# A nanobody against a DUF1840 protein from Burkholderiales

Target, a DUF1840 domain-containing protein (possibly a single domain of it): MLYKFKSKATGDLIMLEPNGRRVLQLIGKSPDPTGIIQPAQMPAAIAALEAAVAQEEAEHKAAEQEAEAKGEKLPPKADTVSLRQRAVPFIDMLRRSEAAGHDVVWGV

Starting binder, a 115-residue nanobody: EVQLVESGGGLVQAGESLRLSCAASGSITKILMMGWYRQPPGKQREGVAAIFHGGMEMYAESVKGRFAISKANAKNTVYLQMNSLRPEDTAVYYCKVIDNDRTYWGQGTQVTVSS

Co-folded model of the target and the binder:
Amino acid sequence: MLYKFKSKATGDLIMLEPNGRRVLQLIGKSPDPTGIIQPAQMPAAIAALEAAVAQEEAEHKAAEQEAEAKGEKLPPKADTVSLRQRAVPFIDMLRRSEAAGHDVVWGV
Amino acid sequence: EVQLVESGGGLVQAGESLRLSCAASGSITKILMMGWYRQPPGKQREGVAAIFHGGMEMYAESVKGRFAISKANAKNTVYLQMNSLRPEDTAVYYCKVIDNDRTYWGQGTQVTVSS
């Protein structure tokens, strides 16, 4: 299952359902199959995504410092794409859409 | 509260057309989206088509080129023109409306496509 986000300001952005659900939850939207983000909502949505990315990066840095202080190596990461990598294209869509005054929509 | 009334369903043969209508009434604030979902027998509800207040349209891949969504803003009504119907299109079709921050669903209308 995929989320397809559309805006008149950008090309389409496609995400796997878990990733799309995560970004929608982070910006305070219900992960409903259909929805809309209006330009007035975009500054808060961008800020929420950037805060979540910063939090994940801070947690990783803290884990590295703790392991180094103990003389340990961090466990190998599971092969996953970071939140930053998943969120950057969506943040870019929101920034461009806000600047142009266009909605971001999804739903089919 | 907003009320949705679907109409236009029925029984047709493959290759024929139907046109669904959904009229919204009641305490409407600002309709941001009107759309159609369907629930095939024994399956989960899935999106079919949506039209947004800015004029953008979205379609499920399975219906692109066959179905067309449109709206009559003065009547708060959305239409789904369904052409070249296939047995796989058999489902209960539901209207969905987003009015401001609230989501509303219709009661559903049966569409049956026989081979």

The site brought together target strand residues Lys4, Lys6, Gly35, Ile36, Val105 and Trp106 and loop residues Ser7, Lys8, Thr34, Gln38, Asp103, Gly107 and Val108. The nanobody met it mainly through CDR2, with help from CDR1 and the framework.

All structures and binding outcomes here were computational estimates, and none was measured. Numbering is sequential along each chain rather than by an antibody scheme. Every change was made in the binder, and each variant was compared with the reference, the best design up to that point.

## CDR2 and the surface around target Val105

The first variant combined F52W and M58F in CDR2. Phe52 had rested against target Thr34, Ile36 and Val105, and Met58 against target Lys6 and Trp106 through Val108. Predicted affinity decreased. No reliable binding arrangement emerged, so the effects of the two larger side chains could not be traced.

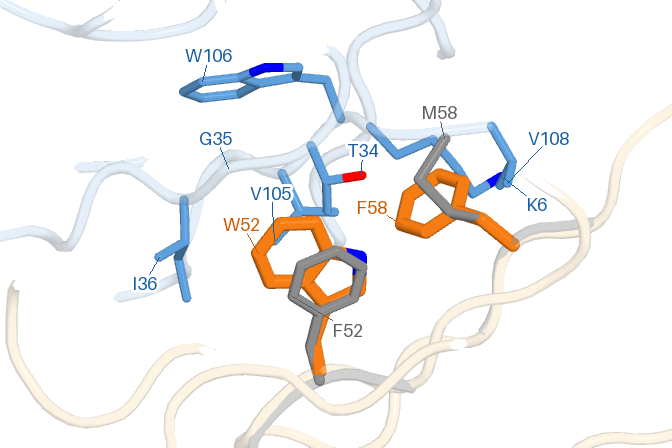
F52W and M58F laid onto the reference pose near target Ile36, Val105 and Trp106, with old side chains gray, new ones orange and target residues blue. Only one of the repeated predictions is pictured each time, with dashes for its possible hydrogen bonds; the text follows the consensus of the predictions, so the two can differ.

Next came F52L, at the same Thr34, Ile36 and Val105 patch of the target, with Y59R, at a CDR2 tyrosine that only grazed target Val108. This variant was a poorer predicted binder. Its placement was uncertain. Losing the ring at 52 may have cost packing, but the new charge at 59 could also have mattered.

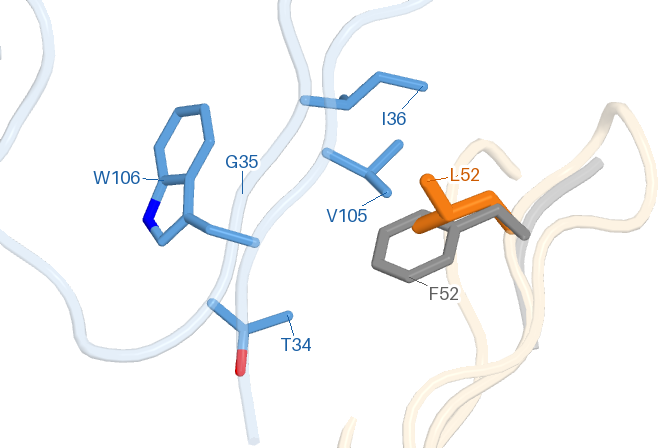
F52L laid onto the reference pose beside target Thr34, Ile36 and Val105.

F52W was then paired with H53R. Phe52 had covered target Thr34, Ile36 and Val105, while His53 had hydrogen-bonded to target Asp103. Predicted affinity increased, and this variant became the reference. Trp52 also reached target Gly35, and Arg53 formed a salt bridge with Asp103 and a hydrogen bond to target Gln38. Binder Tyr37 and Ala50 settled against target Val108, while binder Met33 left target Thr34. A broader ring and a complementary charge both plausibly helped, though neither was isolated here.

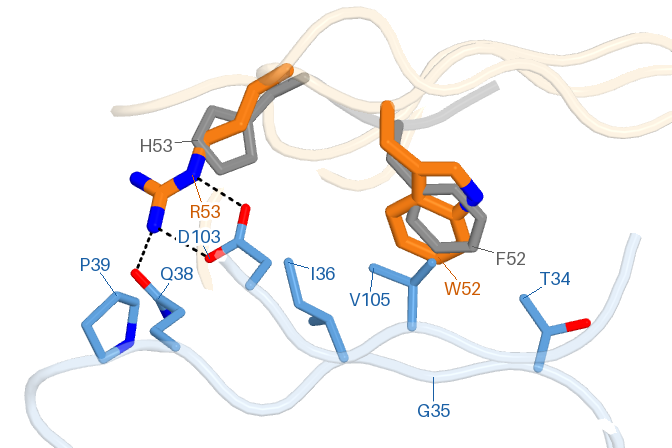
F52W and H53R with target Thr34, Gly35, Ile36, Gln38, Asp103 and Val105.

M56Q replaced a CDR2 methionine lying against target Lys6, Ser7 and Val105. The change was expected to reduce affinity greatly. The complex could not be modelled with confidence. In this background, the greasier methionine may have helped hold the loop in place.

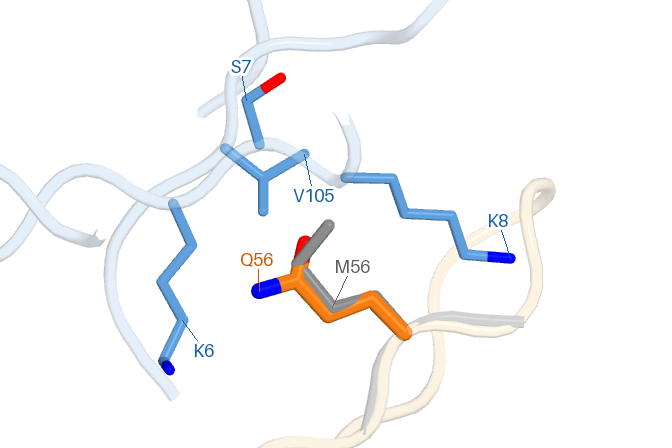
M56Q laid onto the reference pose near target Lys6, Ser7, Lys8 and Val105.

## Positions 53 and 58 and their neighbours

K30E in CDR1 was combined with M58F. Lys30 had merely brushed target Gln38, whereas Met58 had spanned target Lys6 and Val105 through Val108. The result was a much better predicted binder and the new reference. Glu30 made no lasting target contact. Phe58 kept the methionine's partners, and Trp52 gained a hydrogen bond to the backbone of target Gly107, although some contacts with target Gln38 and Lys8 were lost. A flat, rigid ring may have fitted this surface better, but a contribution from the charge reversal could not be excluded. Trp52 and Phe58 had fared poorly together in the first variant, so their surroundings apparently mattered.

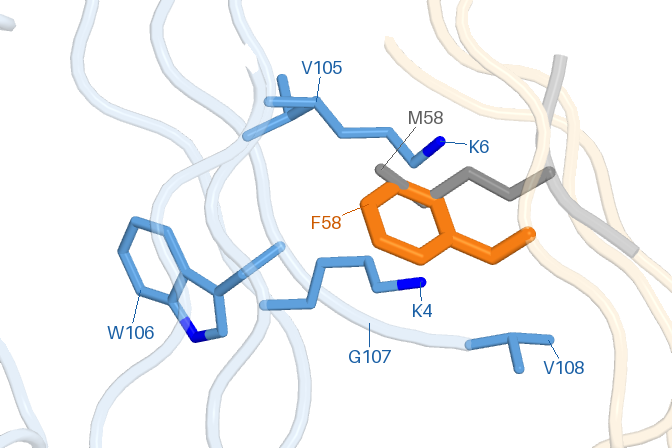
M58F among target Lys4, Lys6, Val105, Trp106, Gly107 and Val108.

R53Y and M56L altered the arginine bonded to target Gln38 and Asp103 and the methionine that now touched target Lys6 through Lys8 and Val105. Predicted affinity decreased sharply. There was no dependable pose to inspect. Tyrosine could not supply a salt bridge, a possible cause, though the branched leucine might also have fitted badly.

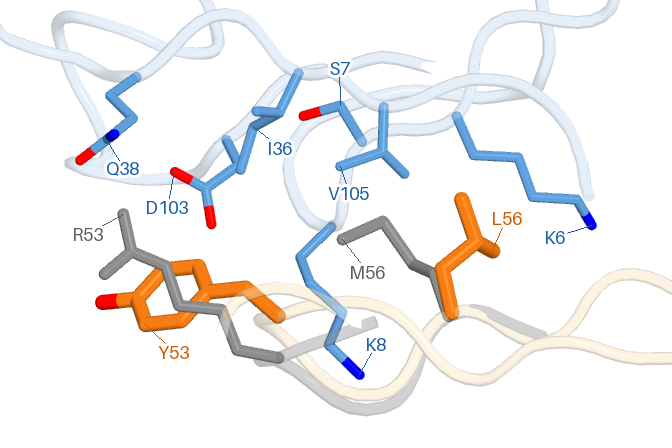
M56L and R53Y laid onto the reference pose near target Lys6, Gln38, Asp103 and Val105.

W52F and F58L shrank both aromatic residues. Trp52 had contacted target Gly35, Ile36, Val105 and the Gly107 backbone, and Phe58 had covered target Lys6 and Val105 through Val108. Together the changes were expected to reduce affinity substantially. Phe52 lacked the indole NH needed for the hydrogen bond, and Leu58 missed Val105 and Val108. Binder Tyr37 and Ala50 also left Val108, and new contacts with target Thr34 and Gln38 apparently did not compensate.

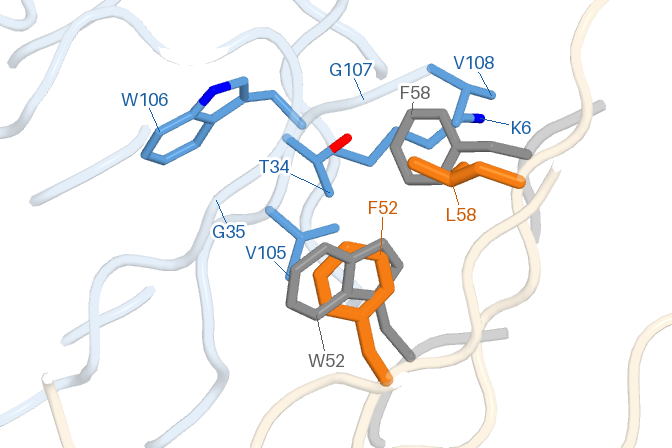
F58L and W52F with target Lys6, Thr34, Gly35 and Val105 through Val108.

Another variant carried R53K and F58W, replacing the partner of target Gln38 and Asp103 and the ring beside target Val105 through Val108. It was a far poorer predicted binder. Its orientation remained unresolved. Lysine kept the charge but lacked arginine's broad hydrogen-bonding group, and tryptophan added bulk, so either could have been responsible.

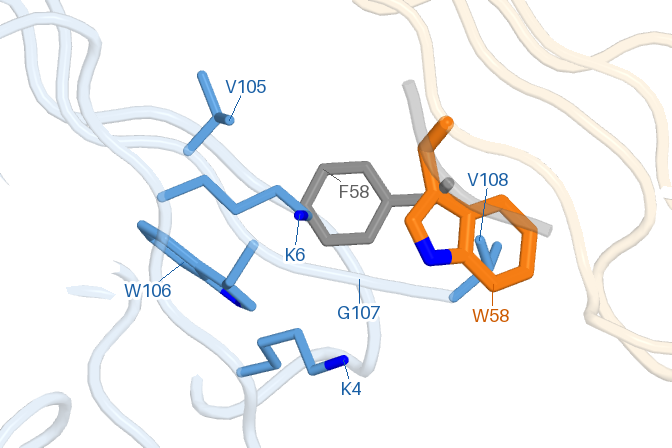
F58W with target Lys4, Lys6 and Val105 through Val108.

The same two positions, with the same reference contacts, were changed by R53N and F58I. Predicted affinity decreased steeply. Again no trustworthy complex was obtained. Short, neutral asparagine could not form the salt bridge and isoleucine offered no flat face, but their effects could not be separated.

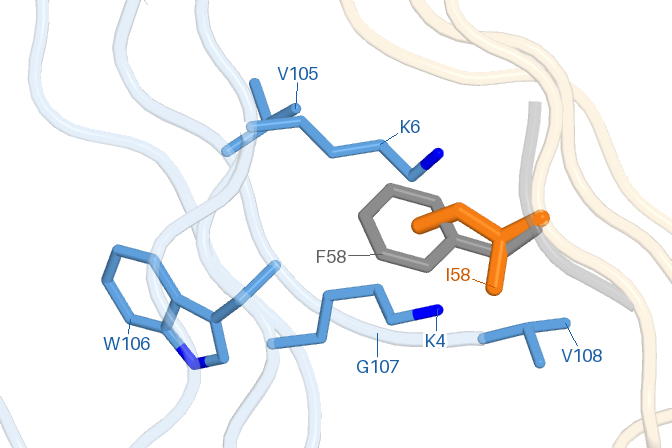
F58I laid onto the reference pose near target Lys6, Val105, Trp106 and Val108.

## The target's C-terminal end

F58A alone removed the ring that covered target Lys6 and Val105 through Val108. This was expected to reduce affinity. Ala58 touched only Val108, and the hydrogen bond from Trp52 moved from the backbone of target Gly107 to that of Gly35. The ring thus seemed both to bury surface and to help position the rest of the loop.

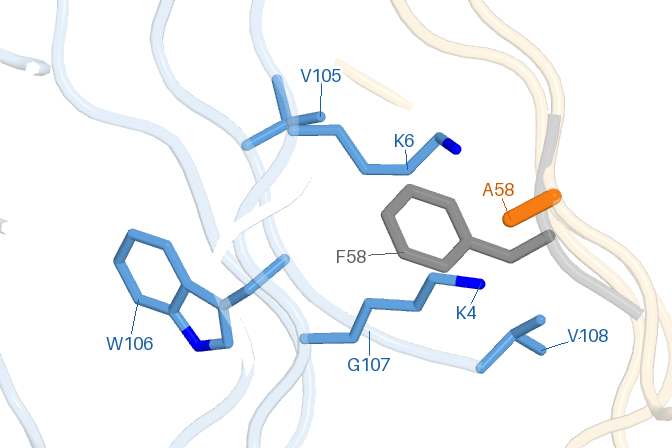
F58A facing target Lys6 and Val105 through Val108.

F58W alone put a larger ring on that same target surface. The variant was a much poorer predicted binder. The nanobody shifted, leaving Trp58 against target Thr34, Gly107 and Val108 and away from Lys6, Val105 and Trp106. The Trp52 hydrogen bond and the contacts of binder Tyr37 and Ala50 with Val108 disappeared. Tryptophan was probably too large for the original arrangement.

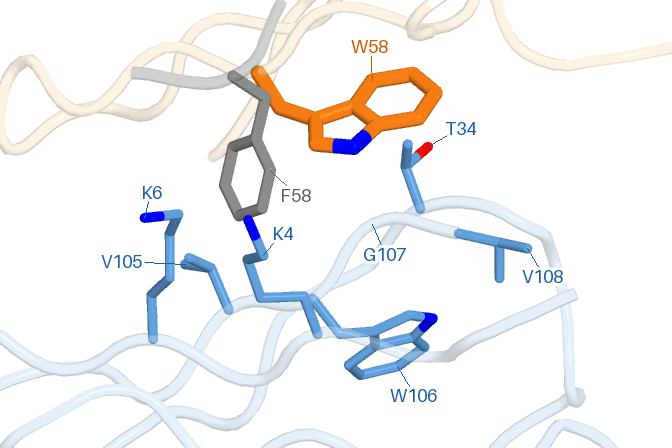
F58W with target Lys6, Thr34 and Val105 through Val108.

L32F changed a CDR1 leucine touching target Ile36, and F58N accompanied it, replacing the ring over target Lys6 and Val105 through Val108. Predicted affinity decreased. Phe32 additionally reached target Gln38. Asn58 still touched Lys6 and hydrogen-bonded to the Gly107 backbone, but it lost Val105, Trp106 and Val108, and Trp52 lost its own bond to Gly107. New polar contacts seemingly did not repay the missing hydrophobic cover, although the effect of Phe32 was unknown.

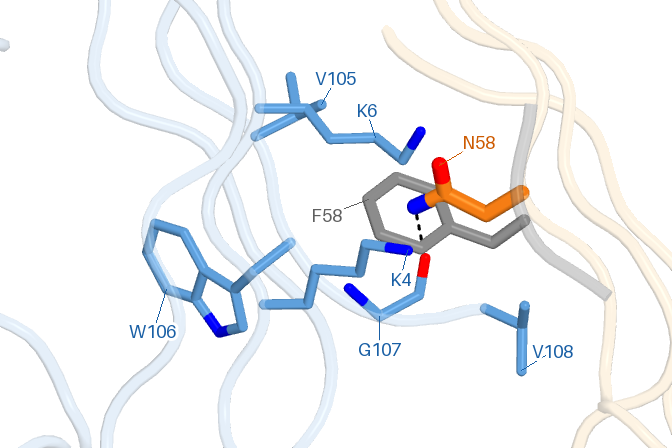
F58N beside target Lys6, Val105, Trp106 and Gly107.

## CDR2 positions 50, 52 and 56

W52R replaced the indole that lay on target Gly35, Ile36 and Val105 and bonded to the Gly107 backbone. It was expected to reduce affinity severely. No convincing pose was found. Arginine can donate hydrogen bonds too, but a flexible, charged side chain probably suited this nonpolar patch badly.

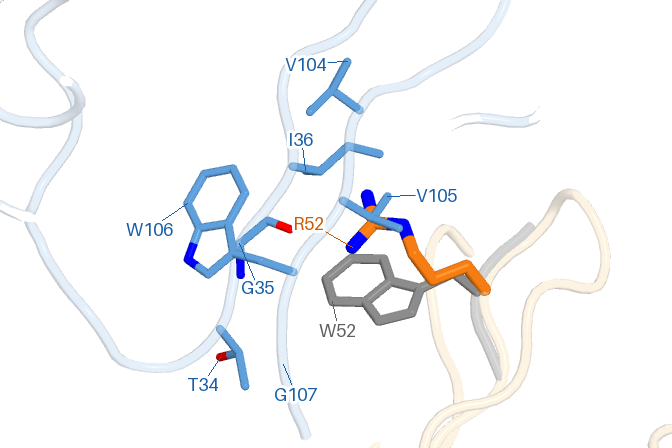
W52R laid onto the reference pose near target Gly35, Ile36, Val105 and Gly107.

M56Q was tried again, now with Glu30 and Phe58 present and Met56 touching target Lys6, Ser7, Lys8 and Val105. This time the variant was a better predicted binder, and it became the reference. Gln56 kept only Lys6 and Val105, so the contacts did not explain the gain. Perhaps, once Phe58 anchored the loop, a polar side chain suited this lysine-rich edge. The same change had given opposite outcomes in different backgrounds.

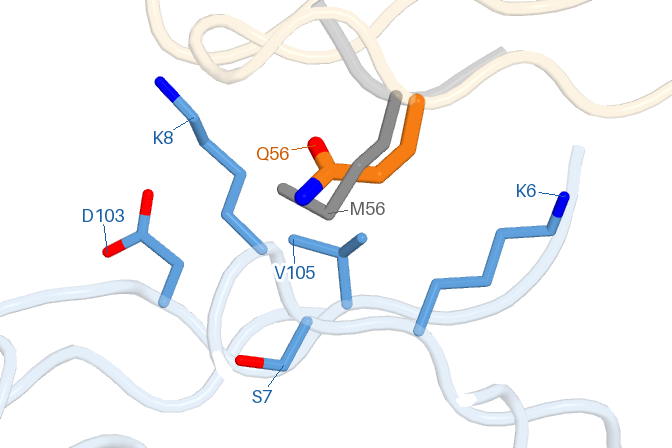
M56Q with target Lys6, Ser7, Lys8, Asp103 and Val105.

W52F and Q56M restored two starting residues. Trp52 had touched target Thr34 through Ile36 and Val105 and bonded to Gly107, and Gln56 had touched target Lys6 and Val105. Predicted affinity decreased greatly. Phe52 kept the packing but lost the hydrogen bond, Met56 regained Ser7 and Lys8, and binder Tyr37 and Ala50 left target Val108. The same losses had appeared in the earlier variant carrying W52F, suggesting that the indole helped seat the binder, though undoing Gln56 probably contributed as well.

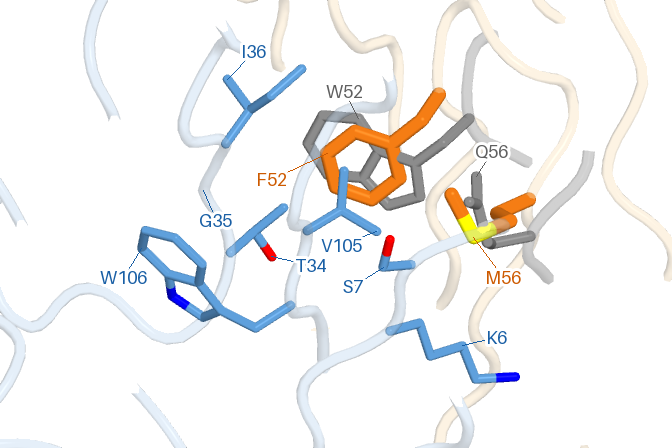
W52F and Q56M with target Lys6, Ser7, Thr34, Gly35, Ile36 and Val105.

A50S added a hydroxyl to the small CDR2 side chain resting against target Val108. The variant was a far poorer predicted binder. It could not be placed reliably, possibly because a polar group was costly to bury against valine.

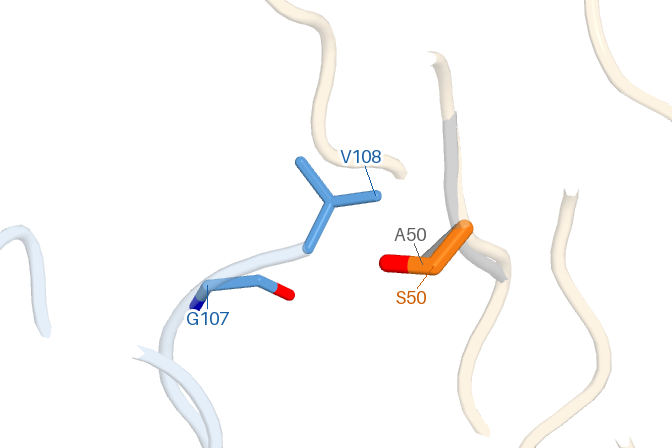
A50S laid onto the reference pose beside target Gly107 and Val108.

## The whole interface

The best design carried K30E, F52W, H53R, M56Q and M58F. It was a far better predicted binder than the start, with a confidently modelled interface.

Its sequence was: EVQLVESGGGLVQAGESLRLSCAASGSITEILMMGWYRQPPGKQREGVAAIWRGGQEFYAESVKGRFAISKANAKNTVYLQMNSLRPEDTAVYYCKVIDNDRTYWGQGTQVTVSS

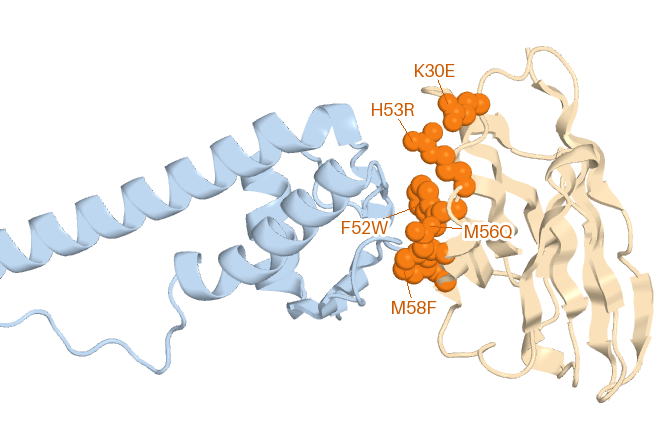
The final complex, with the target pale blue, the binder pale orange and side chains differing from the start shown as orange spheres.

The predictions favored a CDR2 with two aromatic anchors of particular sizes. Trp52 covered target Thr34 through Ile36 and Val105 and donated a hydrogen bond to the Gly107 backbone. Phe58 lay across target Lys4, Lys6 and Val105 through Val108. Beside them, the models preferred Arg53 facing target Asp103 and Gln38, although that position never changed alone, and small, nonpolar Ala50 next to binder Tyr37 against target Val108. Gln56 was favored only after Glu30 and Phe58 had been introduced, and the value of Glu30 itself remained unknown.

The choices the predictions disfavored were arginine or smaller side chains at 52, trimming or enlarging the ring at 58, giving up the arginine at 53, and placing a hydroxyl at 50.